# Fitting a helical minibinder to the C-terminal section of transketolase

The binder covers a mixed surface on the C-terminal section of *Streptococcus pneumoniae* transketolase. Most of it is loop, with aromatic side chains lying among charged ones, and strand and helix residues complete the site.

The target sequence: MNQTLDLKGLKYIRTIRKAPVPVYQGGEDFSKGYIELRHGEDVVIVASGIMVAPSIRVADELSKLGYSVGVIDLFRIKPIPEQIKTMLSGKTIFTVENHNQIGGIGSALCELFSDDGITKIHRMGVQERFGQVGKMDYLLNEYGLSESNIKEKVLEIYNAR

The starting 85-residue minibinder: SFVMETREYLEELLEIVKDHEKYDEIKALADELMRLVEQGASVEEMFNSLGKIRMFVTVNLEDIEKLQRLFDIFQEMFELIDENN

In silico complex, binder last:
Amino acid sequence: MNQTLDLKGLKYIRTIRKAPVPVYQGGEDFSKGYIELRHGEDVVIVASGIMVAPSIRVADELSKLGYSVGVIDLFRIKPIPEQIKTMLSGKTIFTVENHNQIGGIGSALCELFSDDGITKIHRMGVQERFGQVGKMDYLLNEYGLSESNIKEKVLEIYNAR
Amino acid sequence: SFVMETREYLEELLEIVKDHEKYDEIKALADELMRLVEQGASVEEMFNSLGKIRMFVTVNLEDIEKLQRLFDIFQEMFELIDENN
């Protein structure tokens, strides 16, 4: 397993693997605005954008260790697809996005589940960016979005359930 | 307008990938989405078409900086479709 400690590290992981994990199998129906890429019994990563592939790698690594972690690629949030509520209700969710958390998938899911008392949401994402400049991997690591950061957080919460 | 904004996003997408070995395939997918938008197709049809472009780019591009820009464009386009339909 390669780490995502710099921009070259992220690109290098993809390039070395060529197809390190099939992200999409083909024939997927994107009309609903989401794709379930991995099924998880009680813990699910909901990711967007460039965070989808890292999330798959985390889930697959954790699966090899005996953990059941799902991954959903969610790209429609206005409105959230009705299937998302059914699929995620009562689960522990990690939203992983490399954009502003305000107005993103984390906010949308928090609004969807805010009063049910059984769905736990842990948000991982970049806060408002205020002119920061730097390499992508450096910025992602600074905001806790490297693969190792995602894995450590998921394991911490998974094992504390 | 929705049609003109969609065209502008797709032109930016195609400029980003203009030198990619699979440019013609990406362009064919972009042209299909543009056709659906011009015809007033359903949100579901437009989402499916845009999602296929996103999938094709995800599988075939390796440049993380280009991918980040493209995913920003995809996010804006999904929102644009929802806001206008």

Helix 3 of the binder lies against target Tyr24, Phe30, Ser31 and Asp73, while helix 4 covers target Gly49 and Ile50. Both reach target Phe75 and Arg76. Each step mutates the template, meaning the best binder so far. All structures and binding effects here are computed, and none has been measured.

## Step 1: Phe47Lys + Gln68Tyr

Predicted affinity falls with Phe47Lys + Gln68Tyr. Tyr68 gains packing against target Ile50 and a hydrogen bond to target Asn98, but Lys47 puts a positive charge beside target Arg76, where the ring used to rest. The binder shifts, and its Glu79 loses a salt bridge to target Lys78. Either mutation could be responsible.

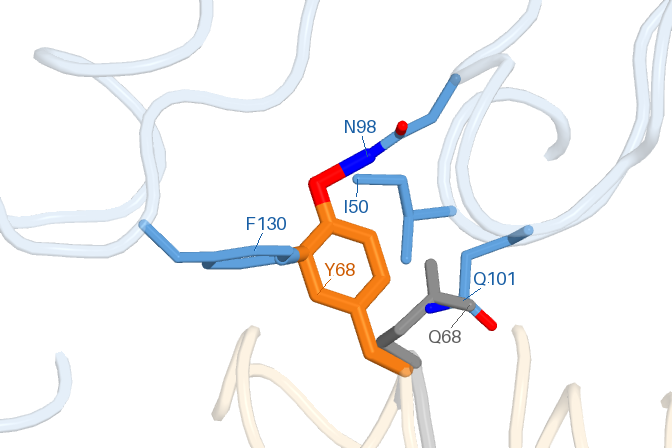
Gln68Tyr near target Ile50 and Asn98, with the old binder laid onto the new pose (old side chain gray, new one orange, target residues blue). Each close-up shows one of several predicted models, with close polar atoms joined by dashes; the text goes by what most predictions agree on, which may be fewer bonds.

## Step 2: Asn48Tyr + Gly51Ala + Ile64Val

Asn48Tyr + Gly51Ala + Ile64Val also lowers predicted affinity. Tyr48 and Ala51 lean on target Phe30, and Val64 on target Met136, but position 48 no longer hydrogen-bonds to the target backbone. In the shifted pose, binder Asp82 loses its salt bridge to target Arg76. The new packing may not repay these polar losses.

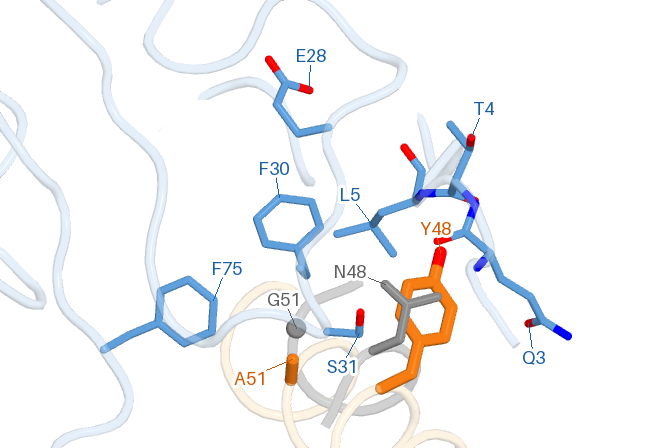
Asn48Tyr and Gly51Ala beside target Phe30 and Ser31.

## Step 3: Arg54Lys + Asp72Asn

With Arg54Lys + Asp72Asn, predicted affinity rises sharply, and this becomes the template. Lys54 keeps the salt bridge to target Asp73 and exchanges packing against target Phe75 for a hydrogen bond to target Tyr24. The pose adjusts, bringing binder Phe47 onto target Phe75 and binder Ile64 onto target Tyr143. Lysine's compact charged tip may fit better, though Asn72, which has no stable contact, could help by removing a charge.

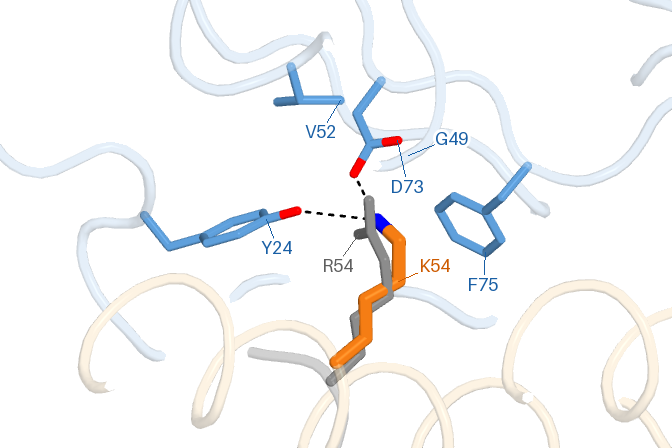
Arg54Lys among target Tyr24, Asp73 and Phe75.

## Step 4: Glu62Ala + Phe78Trp

Glu62Ala + Phe78Trp brings a fall in predicted affinity. Neither residue at loop position 62 engages the target. Trp78 meets target Phe75 as phenylalanine did, but binder Phe47 loses target Gly33 and Phe75, so the larger ring may disturb nearby packing.

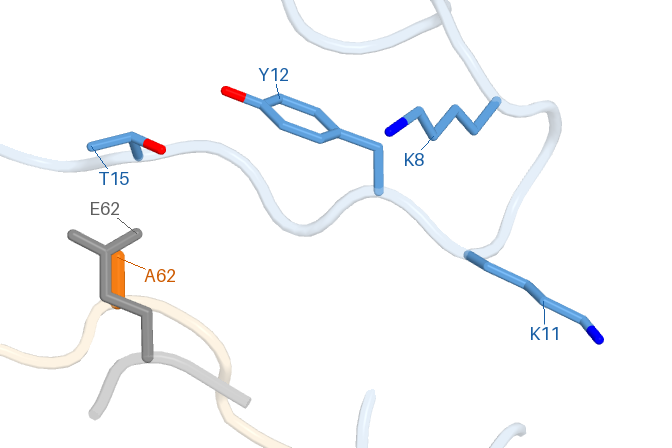
Glu62Ala with target Lys8, Lys11, Tyr12 and Thr15.

## Step 5: Glu62Leu + Glu65Tyr + Phe78Arg

Predicted affinity falls steeply for Glu62Leu + Glu65Tyr + Phe78Arg. Leu62 only grazes the target, while Tyr65 extends its reach from target Leu139 to Met136 and Leu140. Arg78 hydrogen-bonds to the backbone of target Phe75 but lies against the positively charged target Arg76. The binder moves and its Phe47 loses much of its packing, which may outweigh the gains.

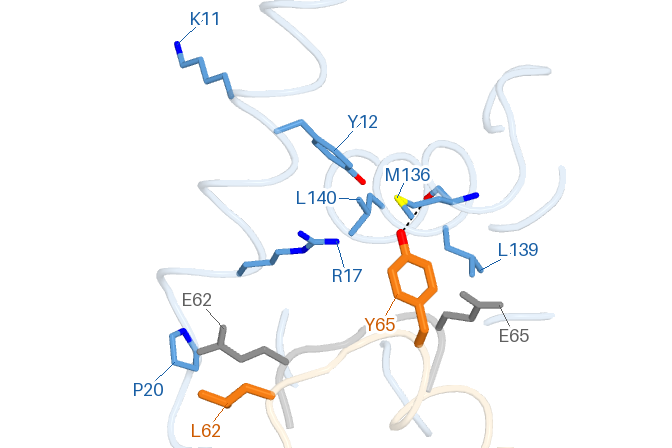
Glu65Tyr and Glu62Leu with target Pro20, Met136, Leu139 and Leu140.

## Step 6: Glu44Asp + Phe47Gln + Phe78Lys

After Glu44Asp + Phe47Gln + Phe78Lys, predicted affinity falls a long way. The binder cannot be placed reliably, so its new contacts are unknown. Losing both rings that cover target Phe75 is a plausible cause.

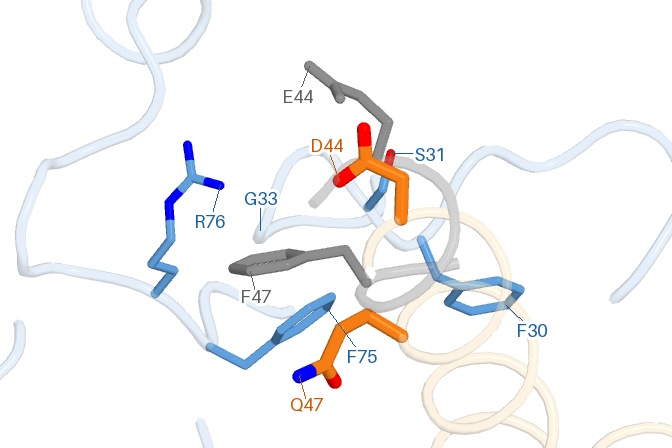
Phe47Gln and Glu44Asp with target Ser31, Phe75 and Arg76.

## Step 7: Phe47Tyr + Gln68Phe + Gln75Leu

Phe47Tyr + Gln68Phe + Gln75Leu produces a large fall in predicted affinity. It adds a hydroxyl to a well-packed ring and replaces two scarcely engaged glutamines with hydrophobic residues. With no trustworthy pose, contacts cannot tell us which change matters.

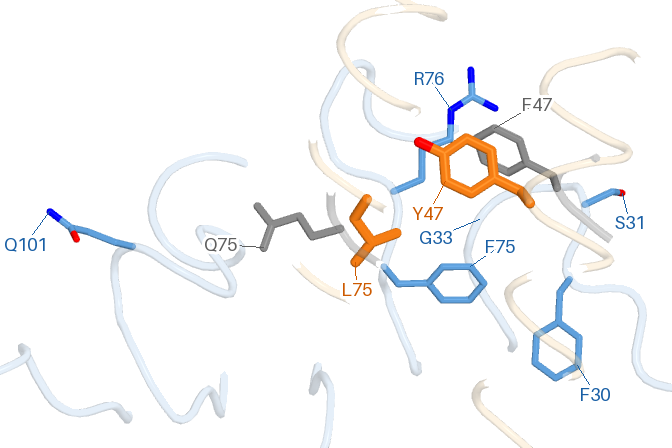
Phe47Tyr and Gln75Leu with target Phe75, Arg76 and Gln101.

## Step 8: Thr58Ile + Glu62Phe + Asp63Glu

For Thr58Ile + Glu62Phe + Asp63Glu, predicted affinity falls sharply. Ile58 sits against target Val23 and Tyr24 just as threonine did, and binder positions 62 and 63 remain marginal to the interface. The contacts do not explain the loss.

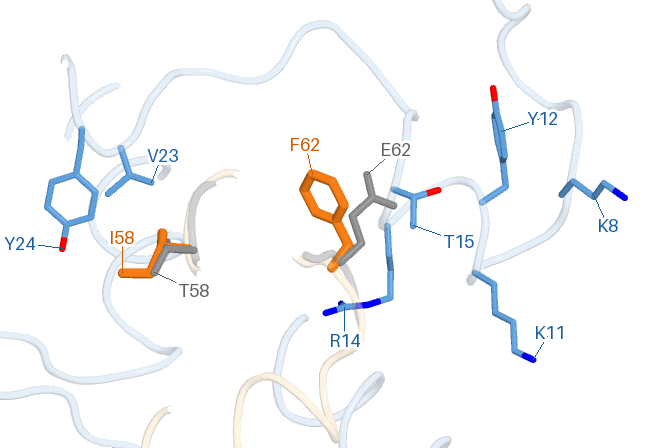
Glu62Phe and Thr58Ile with target Thr15, Val23 and Tyr24.

## Step 9: Asp63Pro + Glu65Lys + Lys66Arg

Predicted affinity falls heavily with Asp63Pro + Glu65Lys + Lys66Arg. In the template, Glu65 rests on target Leu139 and the other two contribute little contact, while the variant has no dependable pose. Acidic residues often stabilize the beginning of a helix, so removing them might unsettle helix 4.

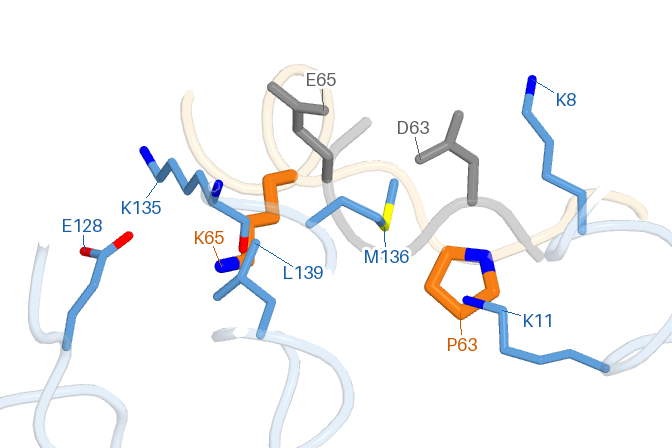
Glu65Lys and Asp63Pro, laid onto the earlier design's pose, near target Lys135, Met136 and Leu139.

## Step 10: Asn48Gln + Val59Asn + Leu61Ile

Asn48Gln + Val59Asn + Leu61Ile raises predicted affinity, and all three enter the template. Where Asn48 hydrogen-bonded to the backbone of target Phe30, the longer Gln48 also reaches that of target Glu28 and Ser31. Asn59 replaces a nearly idle valine, packing against target Pro22 and Tyr24 and bonding to the backbone of target Val23 and Tyr24. Amides both donate and accept hydrogen bonds, which probably suits these loops. Ile61 stays out of contact.

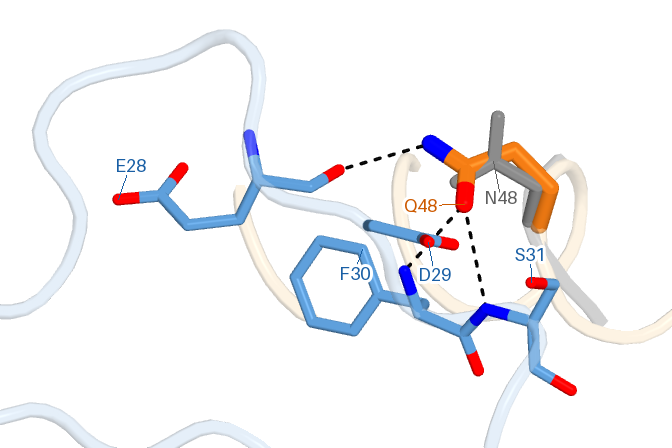
Asn48Gln beside target Glu28, Asp29, Phe30 and Ser31.

## Step 11: Gly51Met + Asp63Phe

With Gly51Met + Asp63Phe, predicted affinity falls far below the new template's. Met51 reaches target Tyr24, Phe30 and Phe75, where glycine made almost no contact, and Phe63 finds target Leu10. However, binder Lys54 loses its hydrogen bond to target Tyr24, and binder Phe47 leaves target Phe75. The methionine may be crowding its neighbours.

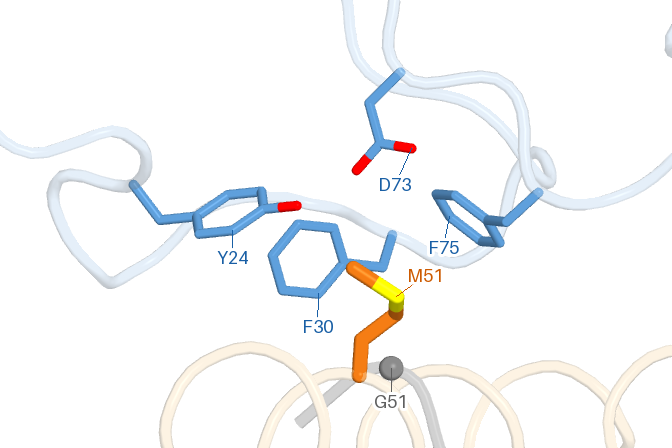
Gly51Met among target Tyr24, Phe30, Asp73 and Phe75.

## Step 12: Glu38Lys + Asn59Val

Predicted affinity falls on making Glu38Lys + Asn59Val. Valine forfeits the packing and backbone hydrogen bonds along target Pro22 to Tyr24. Binder position 38 has no stable contact either way, so Asn59 probably supplies some of the gain in step 10, although the charge reversal may also matter.

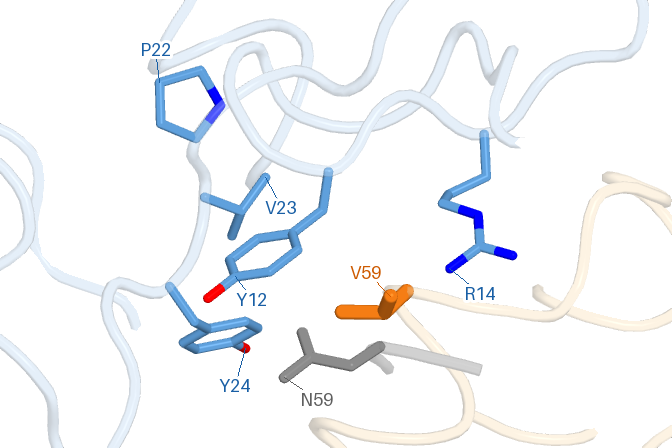
Asn59Val beside target Pro22, Val23 and Tyr24.

## Step 13: Glu44Gln + Gly51Tyr + Lys52Arg

Glu44Gln + Gly51Tyr + Lys52Arg sends predicted affinity sharply down. Tyr51 lodges among the target's aromatic rings and hydrogen-bonds to target Asp73, while Arg52 meets target Leu10. Gln44 bonds to the target backbone that Gln48 holds in the template. These contacts belong to a different pose, suggesting that the original has no room for tyrosine.

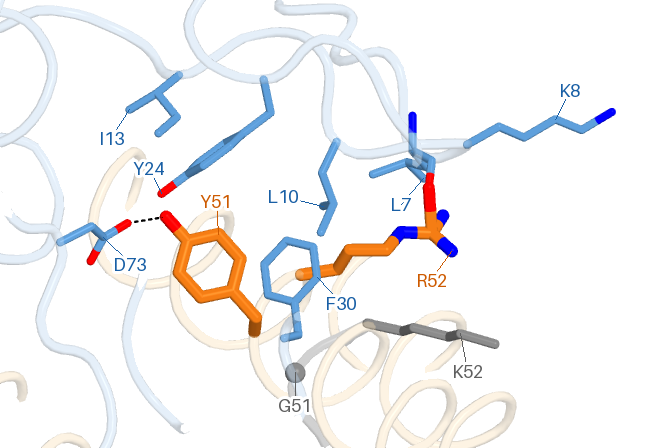
Gly51Tyr and Lys52Arg with target Leu10, Tyr24, Phe30 and Asp73.

## Step 14: Glu44Asp + Phe47Lys

Predicted affinity holds about level with Glu44Asp + Phe47Lys, and the template stays. Both residues still touch target Ser31, but Lys47 gives up the ring's other packing and sits near target Arg76, which loses its salt bridge to binder Asp82. The contacts do not account for this tolerance, which cautions against blaming step 1 on lysine alone.

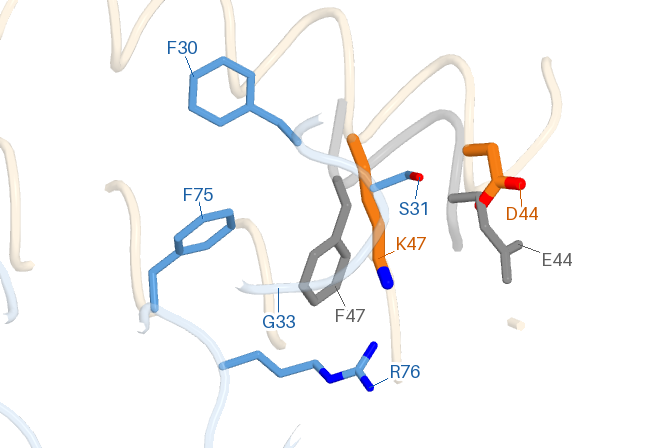
Phe47Lys and Glu44Asp with target Ser31, Phe75 and Arg76.

## Step 15: Gly51Met + Gln68Thr

Gly51Met + Gln68Thr gives a steep fall in predicted affinity and leaves the pose uncertain. In this template, Gln68 lies against target Ile50 and Glu128 and hydrogen-bonds to target Asn98. Threonine may be too short to do likewise, and Met51 may again cause crowding.

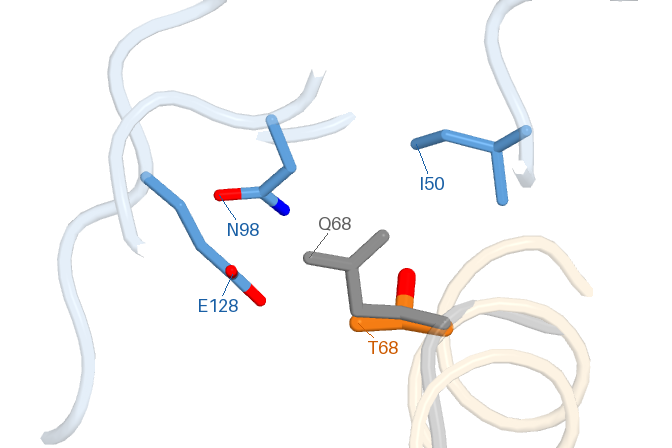
Gln68Thr, laid onto the earlier design's pose, with target Ile50, Asn98 and Glu128.

## Step 16: Glu44Ala + Asp63Asn

Glu44Ala + Asp63Asn leaves predicted affinity essentially unchanged and is not carried forward. Ala44 loosens the contact with target Ser31, and Asn63 gives up a glancing one with target Met136. Neither acidic side chain seems essential.

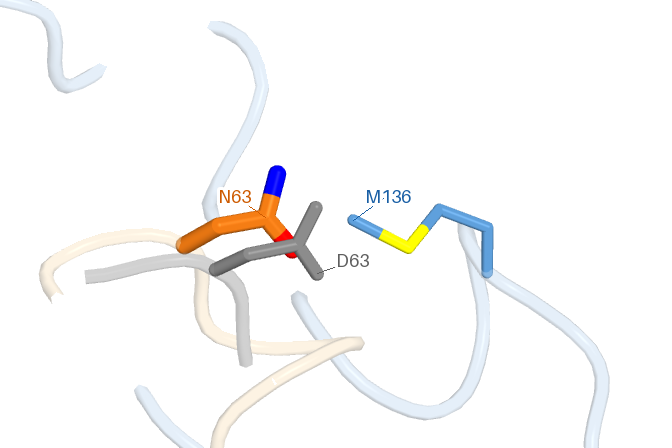
Asp63Asn near target Met136.

## What this target wants from a binder

The best design comes from step 10 and carries Asn48Gln + Arg54Lys + Val59Asn + Leu61Ile + Asp72Asn. Its predicted affinity is far above that of the starting binder, and its interface is modelled with confidence.

The final sequence: SFVMETREYLEELLEIVKDHEKYDEIKALADELMRLVEQGASVEEMFQSLGKIKMFVTNNIEDIEKLQRLFNIFQEMFELIDENN

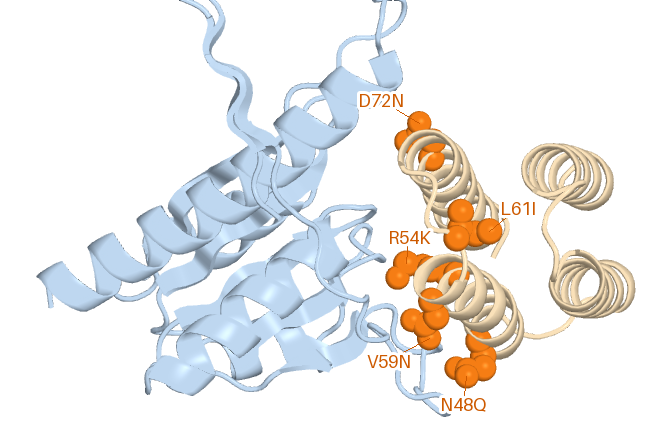
The final complex, with the target pale blue, the binder pale orange and side chains that differ from the start as orange spheres.

On binder helix 3, the predictions favor amides that reach the target's loop backbone, Gln48 and Asn59, together with Lys54 between target Tyr24 and Asp73. Binder Met55 and Thr58 add packing around target Tyr24. Phe47 of the binder also packs widely, although lysine is tolerated there in one setting.

On helix 4, they favor hydrophobic residues: Ile64 against target Leu139, Leu140 and Tyr143, Phe71 over target Gly49 and Ile50, and Phe78 on target Phe75. The binder's polar Gln68, Gln75 and Asp82 pair with target Asn98, Gln101 and Arg76, respectively.

The predictions argue against enlarging binder Gly51 or replacing its Gln68 or Phe78. Every such variant loses predicted affinity, though always in company with other mutations. Above all, they disfavor bulk that buys new contacts at the cost of existing hydrogen bonds and packing.